# Fitting a nanobody to a prolyl 4-hydroxylase domain protein

How does a binder cover a patch of aromatic and aliphatic side chains while also satisfying the charges and backbone groups around it? Burying nonpolar surface is generally favorable, but polar groups that lose their water need new partners. This site poses that problem on a prolyl 4-hydroxylase alpha subunit domain-containing protein from leotiomyceta. All structures here are modeled, so every effect on binding is a prediction, not a measurement.

Target sequence: MFGYHRPASTDLHVQIFSQDPFIAYIDNFVSHDEIDHLLKLSKGRYKTSMVYPGDKSHIDNSQRVSESAVLPRDETVIRIEERALAFQGWRGNSTYMQPMKTQRYGVNGFYNFHYDWDSLVEKGNRVTTYMVYLVADCTGGGTNFPRLPRPNDTRWCNIIFCDDDEYDGVTFKPRVGTAVFWENIHSNGSFHRGVRHASLPVKSGQKIGLNIWGWDKDWRPPMKLQD

Starting nanobody (VHH): EVQLVESGGGLVQAGESLRLSCAASGSTSGIVNMGWYRQPPGKQREGVAAIFDNGVTLYAESVKGRFAISKANAKNTVYLQMNSLRPEDTAVYYCKVLKGRNAYWGQGTQVTVSS

Here is the predicted structure of the unmutated complex.
Amino acid sequence: MFGYHRPASTDLHVQIFSQDPFIAYIDNFVSHDEIDHLLKLSKGRYKTSMVYPGDKSHIDNSQRVSESAVLPRDETVIRIEERALAFQGWRGNSTYMQPMKTQRYGVNGFYNFHYDWDSLVEKGNRVTTYMVYLVADCTGGGTNFPRLPRPNDTRWCNIIFCDDDEYDGVTFKPRVGTAVFWENIHSNGSFHRGVRHASLPVKSGQKIGLNIWGWDKDWRPPMKLQD
Amino acid sequence: EVQLVESGGGLVQAGESLRLSCAASGSTSGIVNMGWYRQPPGKQREGVAAIFDNGVTLYAESVKGRFAISKANAKNTVYLQMNSLRPEDTAVYYCKVLKGRNAYWGQGTQVTVSS
Repeated sequence: MFGYHRPASTDLHVQIFSQDPFIAYIDNFVSHDEIDHLLKLSKGRYKTSMVYPGDKSHIDNSQRVSESAVLPRDETVIRIEERALAFQGWRGNSTYMQPMKTQRYGVNGFYNFHYDWDSLVEKGNRVTTYMVYLVADCTGGGTNFPRLPRPNDTRWCNIIFCDDDEYDGVTFKPRVGTAVFWENIHSNGSFHRGVRHASLPVKSGQKIGLNIWGWDKDWRPPMKLQD
Repeated sequence: EVQLVESGGGLVQAGESLRLSCAASGSTSGIVNMGWYRQPPGKQREGVAAIFDNGVTLYAESVKGRFAISKANAKNTVYLQMNSLRPEDTAVYYCKVLKGRNAYWGQGTQVTVSS
């Protein structure tokens, strides 16, 4: 009986796509066992996802169609949080991780173009983002960054859609266990407009992602954004 | 298992330089990045710099332009060159390695910068 073990594929594999803004594609960021746990932990916690225009949160189907589940910090969630903190080790004050969210997208689910940086927050902000793909049994559903230049060589085509005629910029392929990591700031600490992004519509199947947001400095959850 | 040993700390005057070293031993395959954290007196540990296996470096804003992280050709030793030191750089400096999905930490080395 042949084993189905894939040697050497269990380590993190990092491809640094961009240095400004800093963007990395991280294979094997979470294991199958961790994915199964996060999906089980999310069950029964999903609510219609909100948008955050200005100082309010609300449901707006013209901008976002998905469901979100806020995860409690159990042993598995803490382990993944510590892994993210270790990966982004140059950002020590980013030790304040927002409660993790899973996001579930069915057919026609999407999140329109936005920033994770919130210009109305006075102290601290989301300085790092992980978009981790837990389920990617879908067509469509890529993560698009319209302001990033599309590279003119094919070495990146294993992680981005190189023949995309529909969307400007760069679209990362969703792949189970993989994270797209980016900094929401320039190296000088200022807000990076190049990381405007969207979760593109799911054309068939479903996608479930995990968002990990790292906050700089004195993070306090907004009362309106507790979901 | 990876074990990390820092060295090179000490007492210096503001404006001077120090070079920290961190030697990694044990099972060193699968290293994703190596870096430095520091813990100033009475404050939480904060990140300083990281270097990825492909040589890409990242820095905290407070040290950018003054500190330089590098690694030896064998990729088992990481260095932090600290130039133009300031009293606010006073801290215990820790080496950190991310290997696979796990982080490993050194015991720390004291850096004290007098005015």

Numbering is sequential along each chain and follows no antibody scheme. Each trial modifies the best design so far, called the reference, and is compared with it.

## CDR1 and the hydrophobic patch

Trial 1. Would the V32T variant be preferred over the reference for engaging the target?

Prediction: No, the reference is expected to bind better. In CDR1, Val32 rests against the target's Leu12 and Phe87, whereas threonine meets Val14 instead. The binder's Asn54 gains contact with target Ile16, but its Tyr37 loses a hydrogen bond to the backbone of target Leu85, and its Leu98 leaves target Ala86. Exchanging a methyl for a hydroxyl probably suits these nonpolar neighbors poorly. The starting design remains the reference.

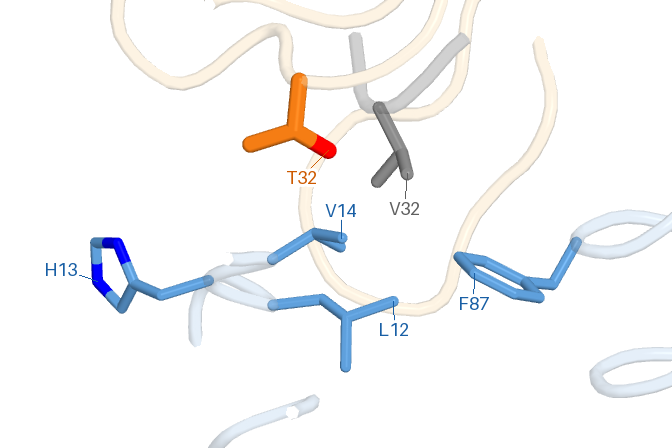
V32T, with the old side chain gray, the new one orange, and target Leu12, His13, Val14 and Phe87 blue. These views use one predicted model apiece and draw its polar contacts as dashes; a bond that most other predictions lack is treated as absent in the text.

Trial 2. Is the F52I variant expected to bind the target worse?

Prediction: Yes, far worse. Phe52 in CDR2 lies against the target's Val14, Ile16, Phe22, Phe87 and Trp90. With isoleucine, no reliable binding arrangement emerges. Hydrophobicity alone seems insufficient, since a smaller, branched side chain is unlikely to span the patch as a ring does.

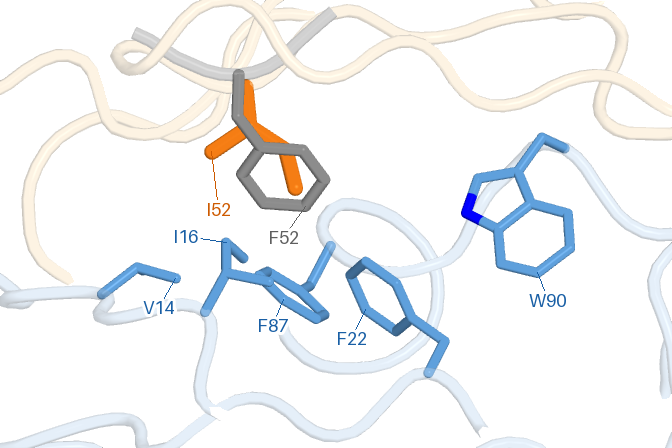
F52I among target Val14, Ile16, Phe22, Phe87 and Trp90.

Trial 3. Which tag fits the L58D variant: better, worse or tie?

Prediction: Worse, by a wide margin. Leu58 in CDR2 touches the target's Phe22 and Trp90, and the aspartate variant cannot be placed with confidence. A short carboxylate side chain probably covers these rings poorly and is costly to remove from water.

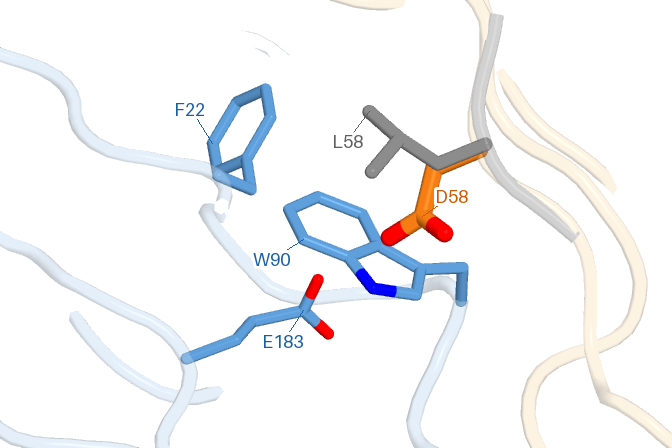
L58D, laid onto the reference pose, beside target Phe22, Trp90 and Glu183.

Trial 4. Does the variant combining F52T, Y59W and L98K lose or gain predicted affinity?

Prediction: It loses a great deal. In CDR2, Phe52 covers the hydrophobic patch and Tyr59 only grazes target Trp90, while Leu98 in CDR3 contacts target Ala86 and Phe87. The variant has no dependable pose. Shrinking the ring at 52 or adding charge at 98 could each hurt, but the three effects cannot be separated.

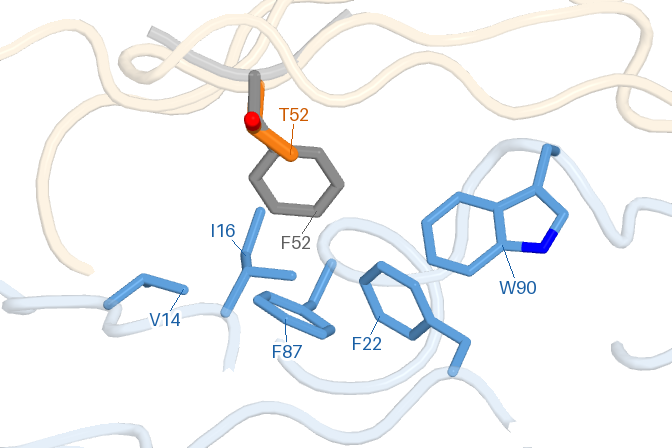
F52T, laid onto the reference pose, with target Val14, Ile16, Phe22, Phe87 and Trp90.

Trial 5. Would the N54D variant be favored over the reference?

Prediction: No, the reference is expected to bind far better. Asn54 in CDR2 just brushes target Ile16, and with aspartate the binder's placement becomes uncertain. The two side chains are similar in size, so the likely problem is a negative charge beside a nonpolar surface.

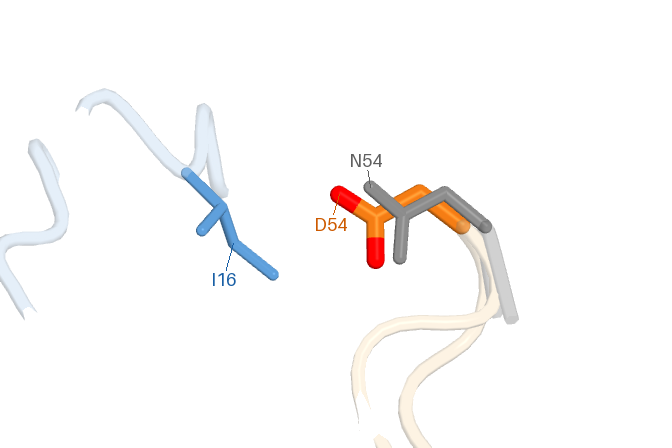
N54D, laid onto the reference pose, near target Ile16.

## CDR3 and CDR1 at the polar rim

Trial 6. Is the R101E variant likely to bind worse than the reference?

Prediction: Yes, much worse. Arg101 in CDR3 lies against the target's Leu12, Ser31 and Arg83 and forms a hydrogen bond with the Asn28 backbone. Two arginines close together make charge reversal look attractive, yet glutamate yields no convincing complex. The contacts of Arg101 apparently outweigh any repulsion.

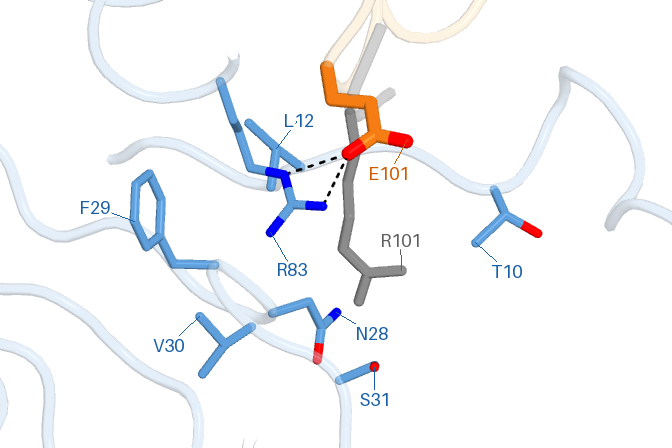
R101E with target residues including Leu12, Asn28, Ser31 and Arg83.

Trial 7. Should the R101D variant be tagged better, worse or tie?

Prediction: Worse, and greatly so. In place of arginine's contacts, Asp101 forms salt bridges with target Arg6 and Arg83, touches Ala8 and Arg83, and makes hydrogen bonds to Ser9. The pose shifts: the binder's Val32 leaves target Leu12, and its Tyr37 switches backbone partner from Leu85 to Gly89. Binder Asn54 and Val56 gain contacts with target Ile16 and Phe22, respectively. The new salt bridges seemingly cannot make up for the fit that arginine provides.

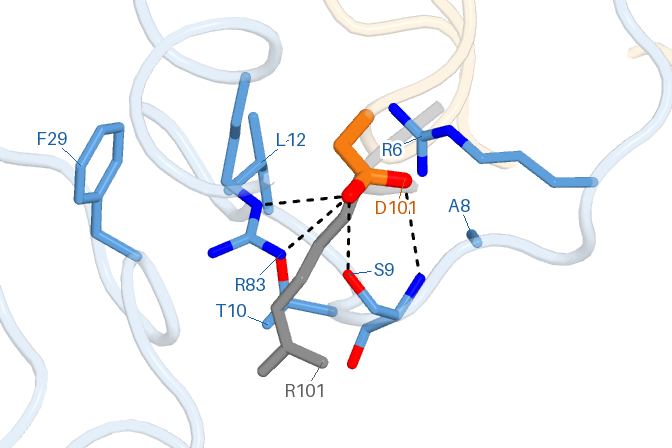
R101D with target residues including Arg6, Ala8, Ser9 and Arg83.

Trial 8. Does the G30L variant lose or gain modeled affinity?

Prediction: Neither; it is about level with the reference. Gly30 in CDR1 scarcely reaches target Asp11, while leucine meets target Arg79 in a different binding pose. That contact is therefore not simply an addition to the existing interface, and the change is not kept.

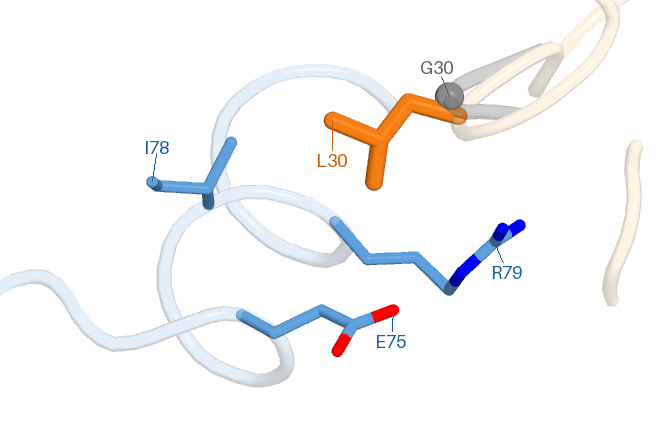
G30L near target Glu75, Ile78 and Arg79, with the old binder laid onto the new pose.

## The CDR2 face and the CDR3 loop

Trial 9. Would the L58I variant be preferred over the reference?

Prediction: No, the reference is computed to bind far better. Leucine's contacts with target Phe22 and Trp90 give way to an uncertain pose, although isoleucine has the same size. Shape probably matters here, as branching next to the backbone may keep the side chain from lying along the rings.

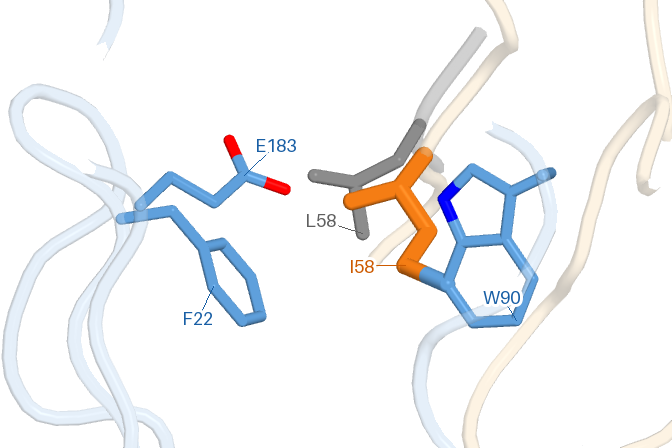
L58I beside target Phe22, Trp90 and Glu183.

Trial 10. Is the Y59I variant expected to bind the target worse?

Prediction: Yes, far worse. The binder's Tyr59 makes only glancing contact with target Trp90, yet the isoleucine variant finds no trustworthy pose. The contacts do not explain this result. Tyrosine may support the local structure of the nanobody itself.

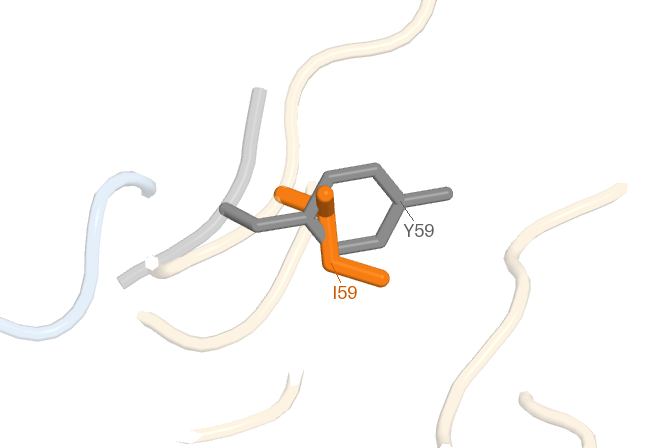
Y59I, with no target residue close enough to be drawn.

Trial 11. Better, worse or tie: which describes the L58H variant?

Prediction: Worse, by a large amount. Where leucine nestles against target Phe22 and Trp90, histidine leaves the complex poorly defined. Its rigid, polar ring may be a poor substitute for an aliphatic chain, even beside aromatic partners.

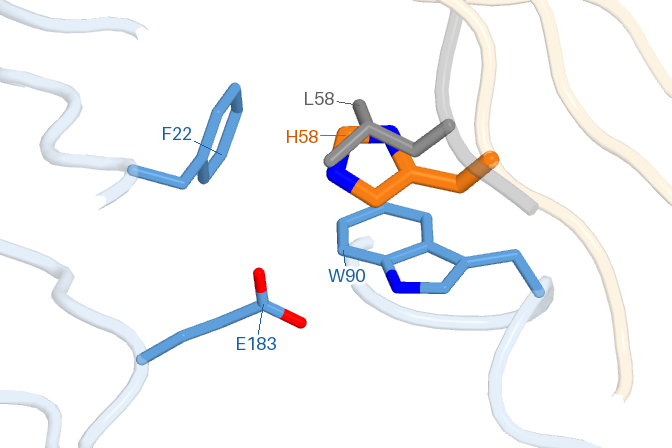
L58H beside target Phe22, Trp90 and Glu183.

Trial 12. Do A50L, F52I and L58E together lower or raise predicted affinity?

Prediction: They lower it sharply. In the reference, all three CDR2 residues touch target Trp90, with Phe52 and Leu58 also reaching Phe22. No reliable contacts can be assigned to the variant. F52I is very damaging alone, so this result says little about the other two changes.

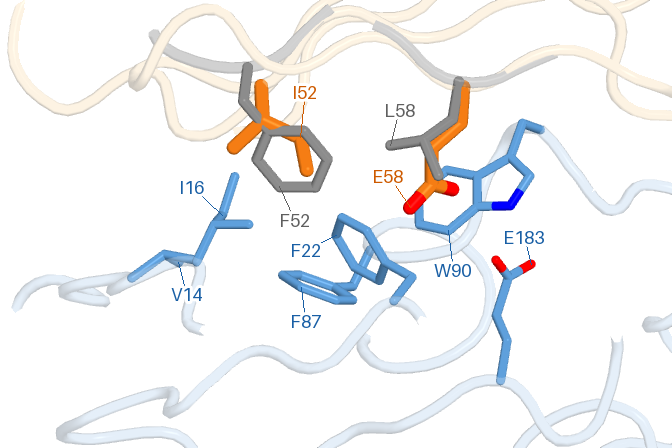
F52I and L58E, laid onto the reference pose, with target Val14, Ile16, Phe22, Phe87, Trp90 and Glu183.

Trial 13. Would the R101G variant be favored for engaging the target?

Prediction: No, the reference is expected to bind much better. Glycine removes the like charge near target Arg83, but also the side chain that reaches Leu12, Asn28 and Ser31, and no clear pose results. Together with the acidic replacements, this suggests that arginine's reach and hydrogen bonding matter.

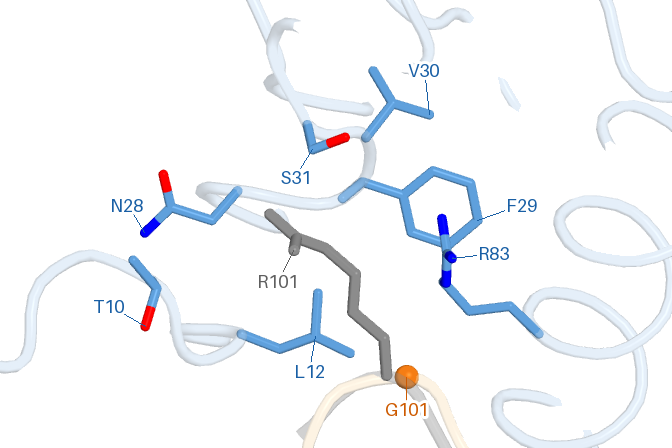
R101G, laid onto the reference pose, with target residues including Leu12, Asn28, Ser31 and Arg83.

## Around target Ile16, Trp90 and Phe87

Trial 14. Is the N54I variant likely to bind worse than the reference?

Prediction: No, better. Asparagine hardly meets target Ile16, whereas isoleucine settles against it. A nonpolar side chain plausibly extends the binder's coverage of the hydrophobic patch, which also fits the poor result with aspartate. N54I is carried forward in the new reference.

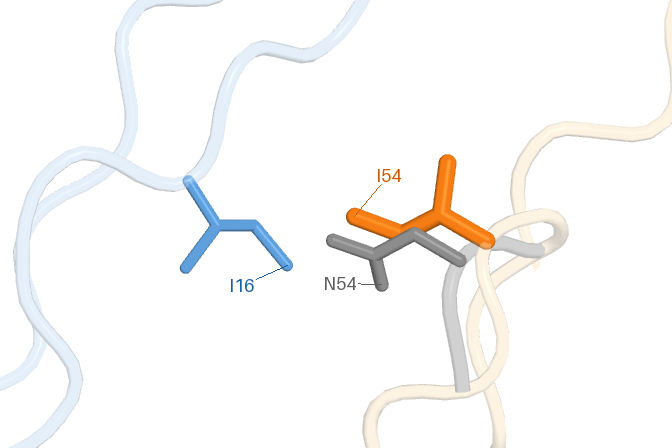
N54I next to target Ile16.

Trial 15. Which tag fits the variant with A50V, Y59T and A103D: better, worse or tie?

Prediction: Worse, by far. Val50 keeps alanine's contact with target Trp90, Thr59 loses tyrosine's faint one, and Asp103 in CDR3 only skims target Ala86, as alanine does. Elsewhere, binder Tyr37 gains a hydrogen bond to the target's Gly89 backbone. However, binder Glu46 and Phe52 separate from target Asn93 and Val14, respectively, and the backbone hydrogen bond between binder Ala60 and target Trp90 disappears. The combination may disturb how CDR2 sits, though no single change can be blamed. None is kept.

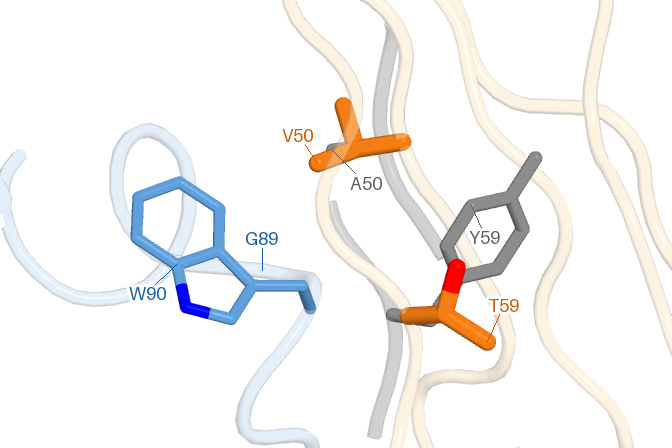
A50V and Y59T with target Gly89 and Trp90.

Trial 16. Does the L58R variant lose or gain predicted affinity?

Prediction: It gains affinity. Arginine preserves leucine's contacts with target Phe22 and Trp90 and adds a salt bridge to Glu183. Its long, flexible chain can apparently cover the rings while delivering a positive charge to the acid, a combination that aspartate, isoleucine and histidine do not offer. L58R joins N54I in the reference.

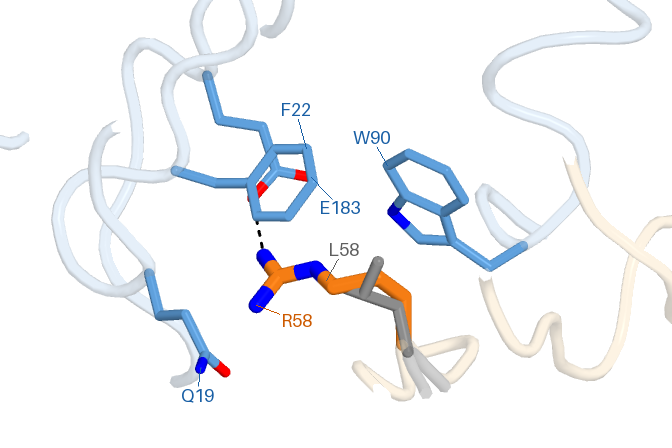
L58R with target Gln19, Phe22, Trp90 and Glu183.

Trial 17. Would the variant with N33L, G100N and A103V be preferred over the reference?

Prediction: Yes, it is expected to bind better. In CDR1, Leu33 trades asparagine's hydrogen bond to the backbone of target Phe87 for packing against that residue. In CDR3, Gly100 is only marginally in contact with target Asp11 and Leu12, whereas Asn100 rests on Asp11 and forms hydrogen bonds to it and to the Leu12 backbone. Val103 closes up against target Ala86, which alanine only grazes.

The binder's Lys96 also gains packing with target Ala86, and its Arg101 gains contact with target Phe29 and a hydrogen bond to the Thr10 backbone. Binder Val32 and Leu98 give up target Phe87 and Ala86, respectively. Closer matching of polar and nonpolar surfaces probably helps, but the credit belongs to the set. All three changes are kept.

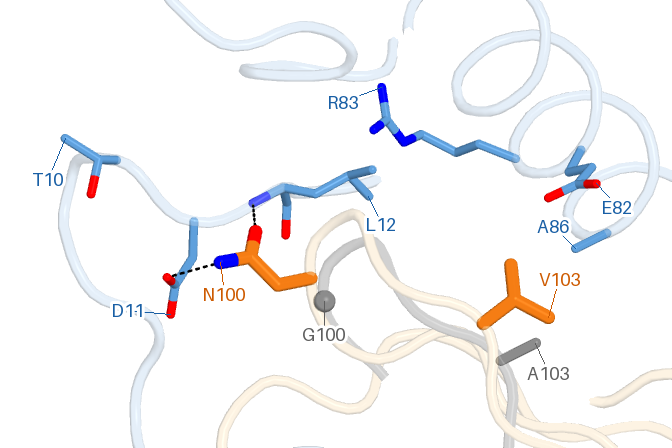
G100N and A103V with target residues including Asp11, Leu12 and Ala86.

## The whole interface

The best design overall carries N33L, N54I, L58R, G100N and A103V. It has a confidently modeled interface and is predicted to bind far better than the starting nanobody.

Final sequence: EVQLVESGGGLVQAGESLRLSCAASGSTSGIVLMGWYRQPPGKQREGVAAIFDIGVTRYAESVKGRFAISKANAKNTVYLQMNSLRPEDTAVYYCKVLKNRNVYWGQGTQVTVSS

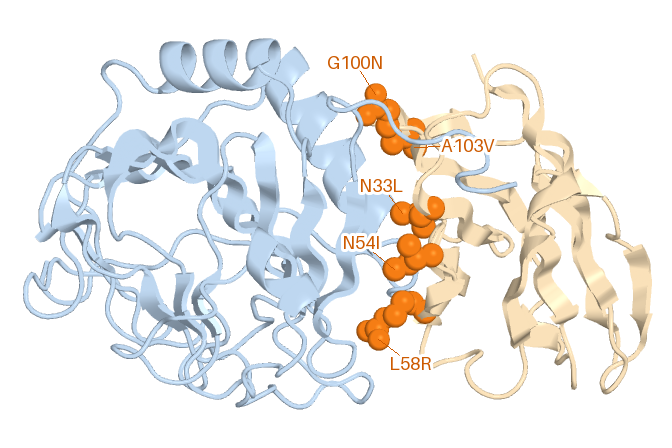
The final complex, with the target pale blue, the binder pale orange and the side chains that differ from the start as orange spheres.

The predictions favor a CDR2 that covers the target's hydrophobic patch with specific shapes. Phe52 supplies a broad ring at the center, Ile54 gives target Ile16 a nonpolar partner, and Arg58 lies against target Phe22 and Trp90 while pairing with Glu183. They also favor keeping the binder's nonpolar Val32, its Tyr59 despite minimal contact, and its long, hydrogen-bonding Arg101 despite nearby target Arg83. Nonpolar Leu33 and Val103, with polar Asn100, are favored as a group.

The predictions disfavor acidic side chains at binder positions 54, 58 and 101, isoleucine at 52, 58 or 59, histidine at 58, threonine at 32 and glycine at 101. On this surface, neither a conservative substitution nor an added salt bridge ensures better predicted binding, and a charge pair appears to help when the packing around it survives.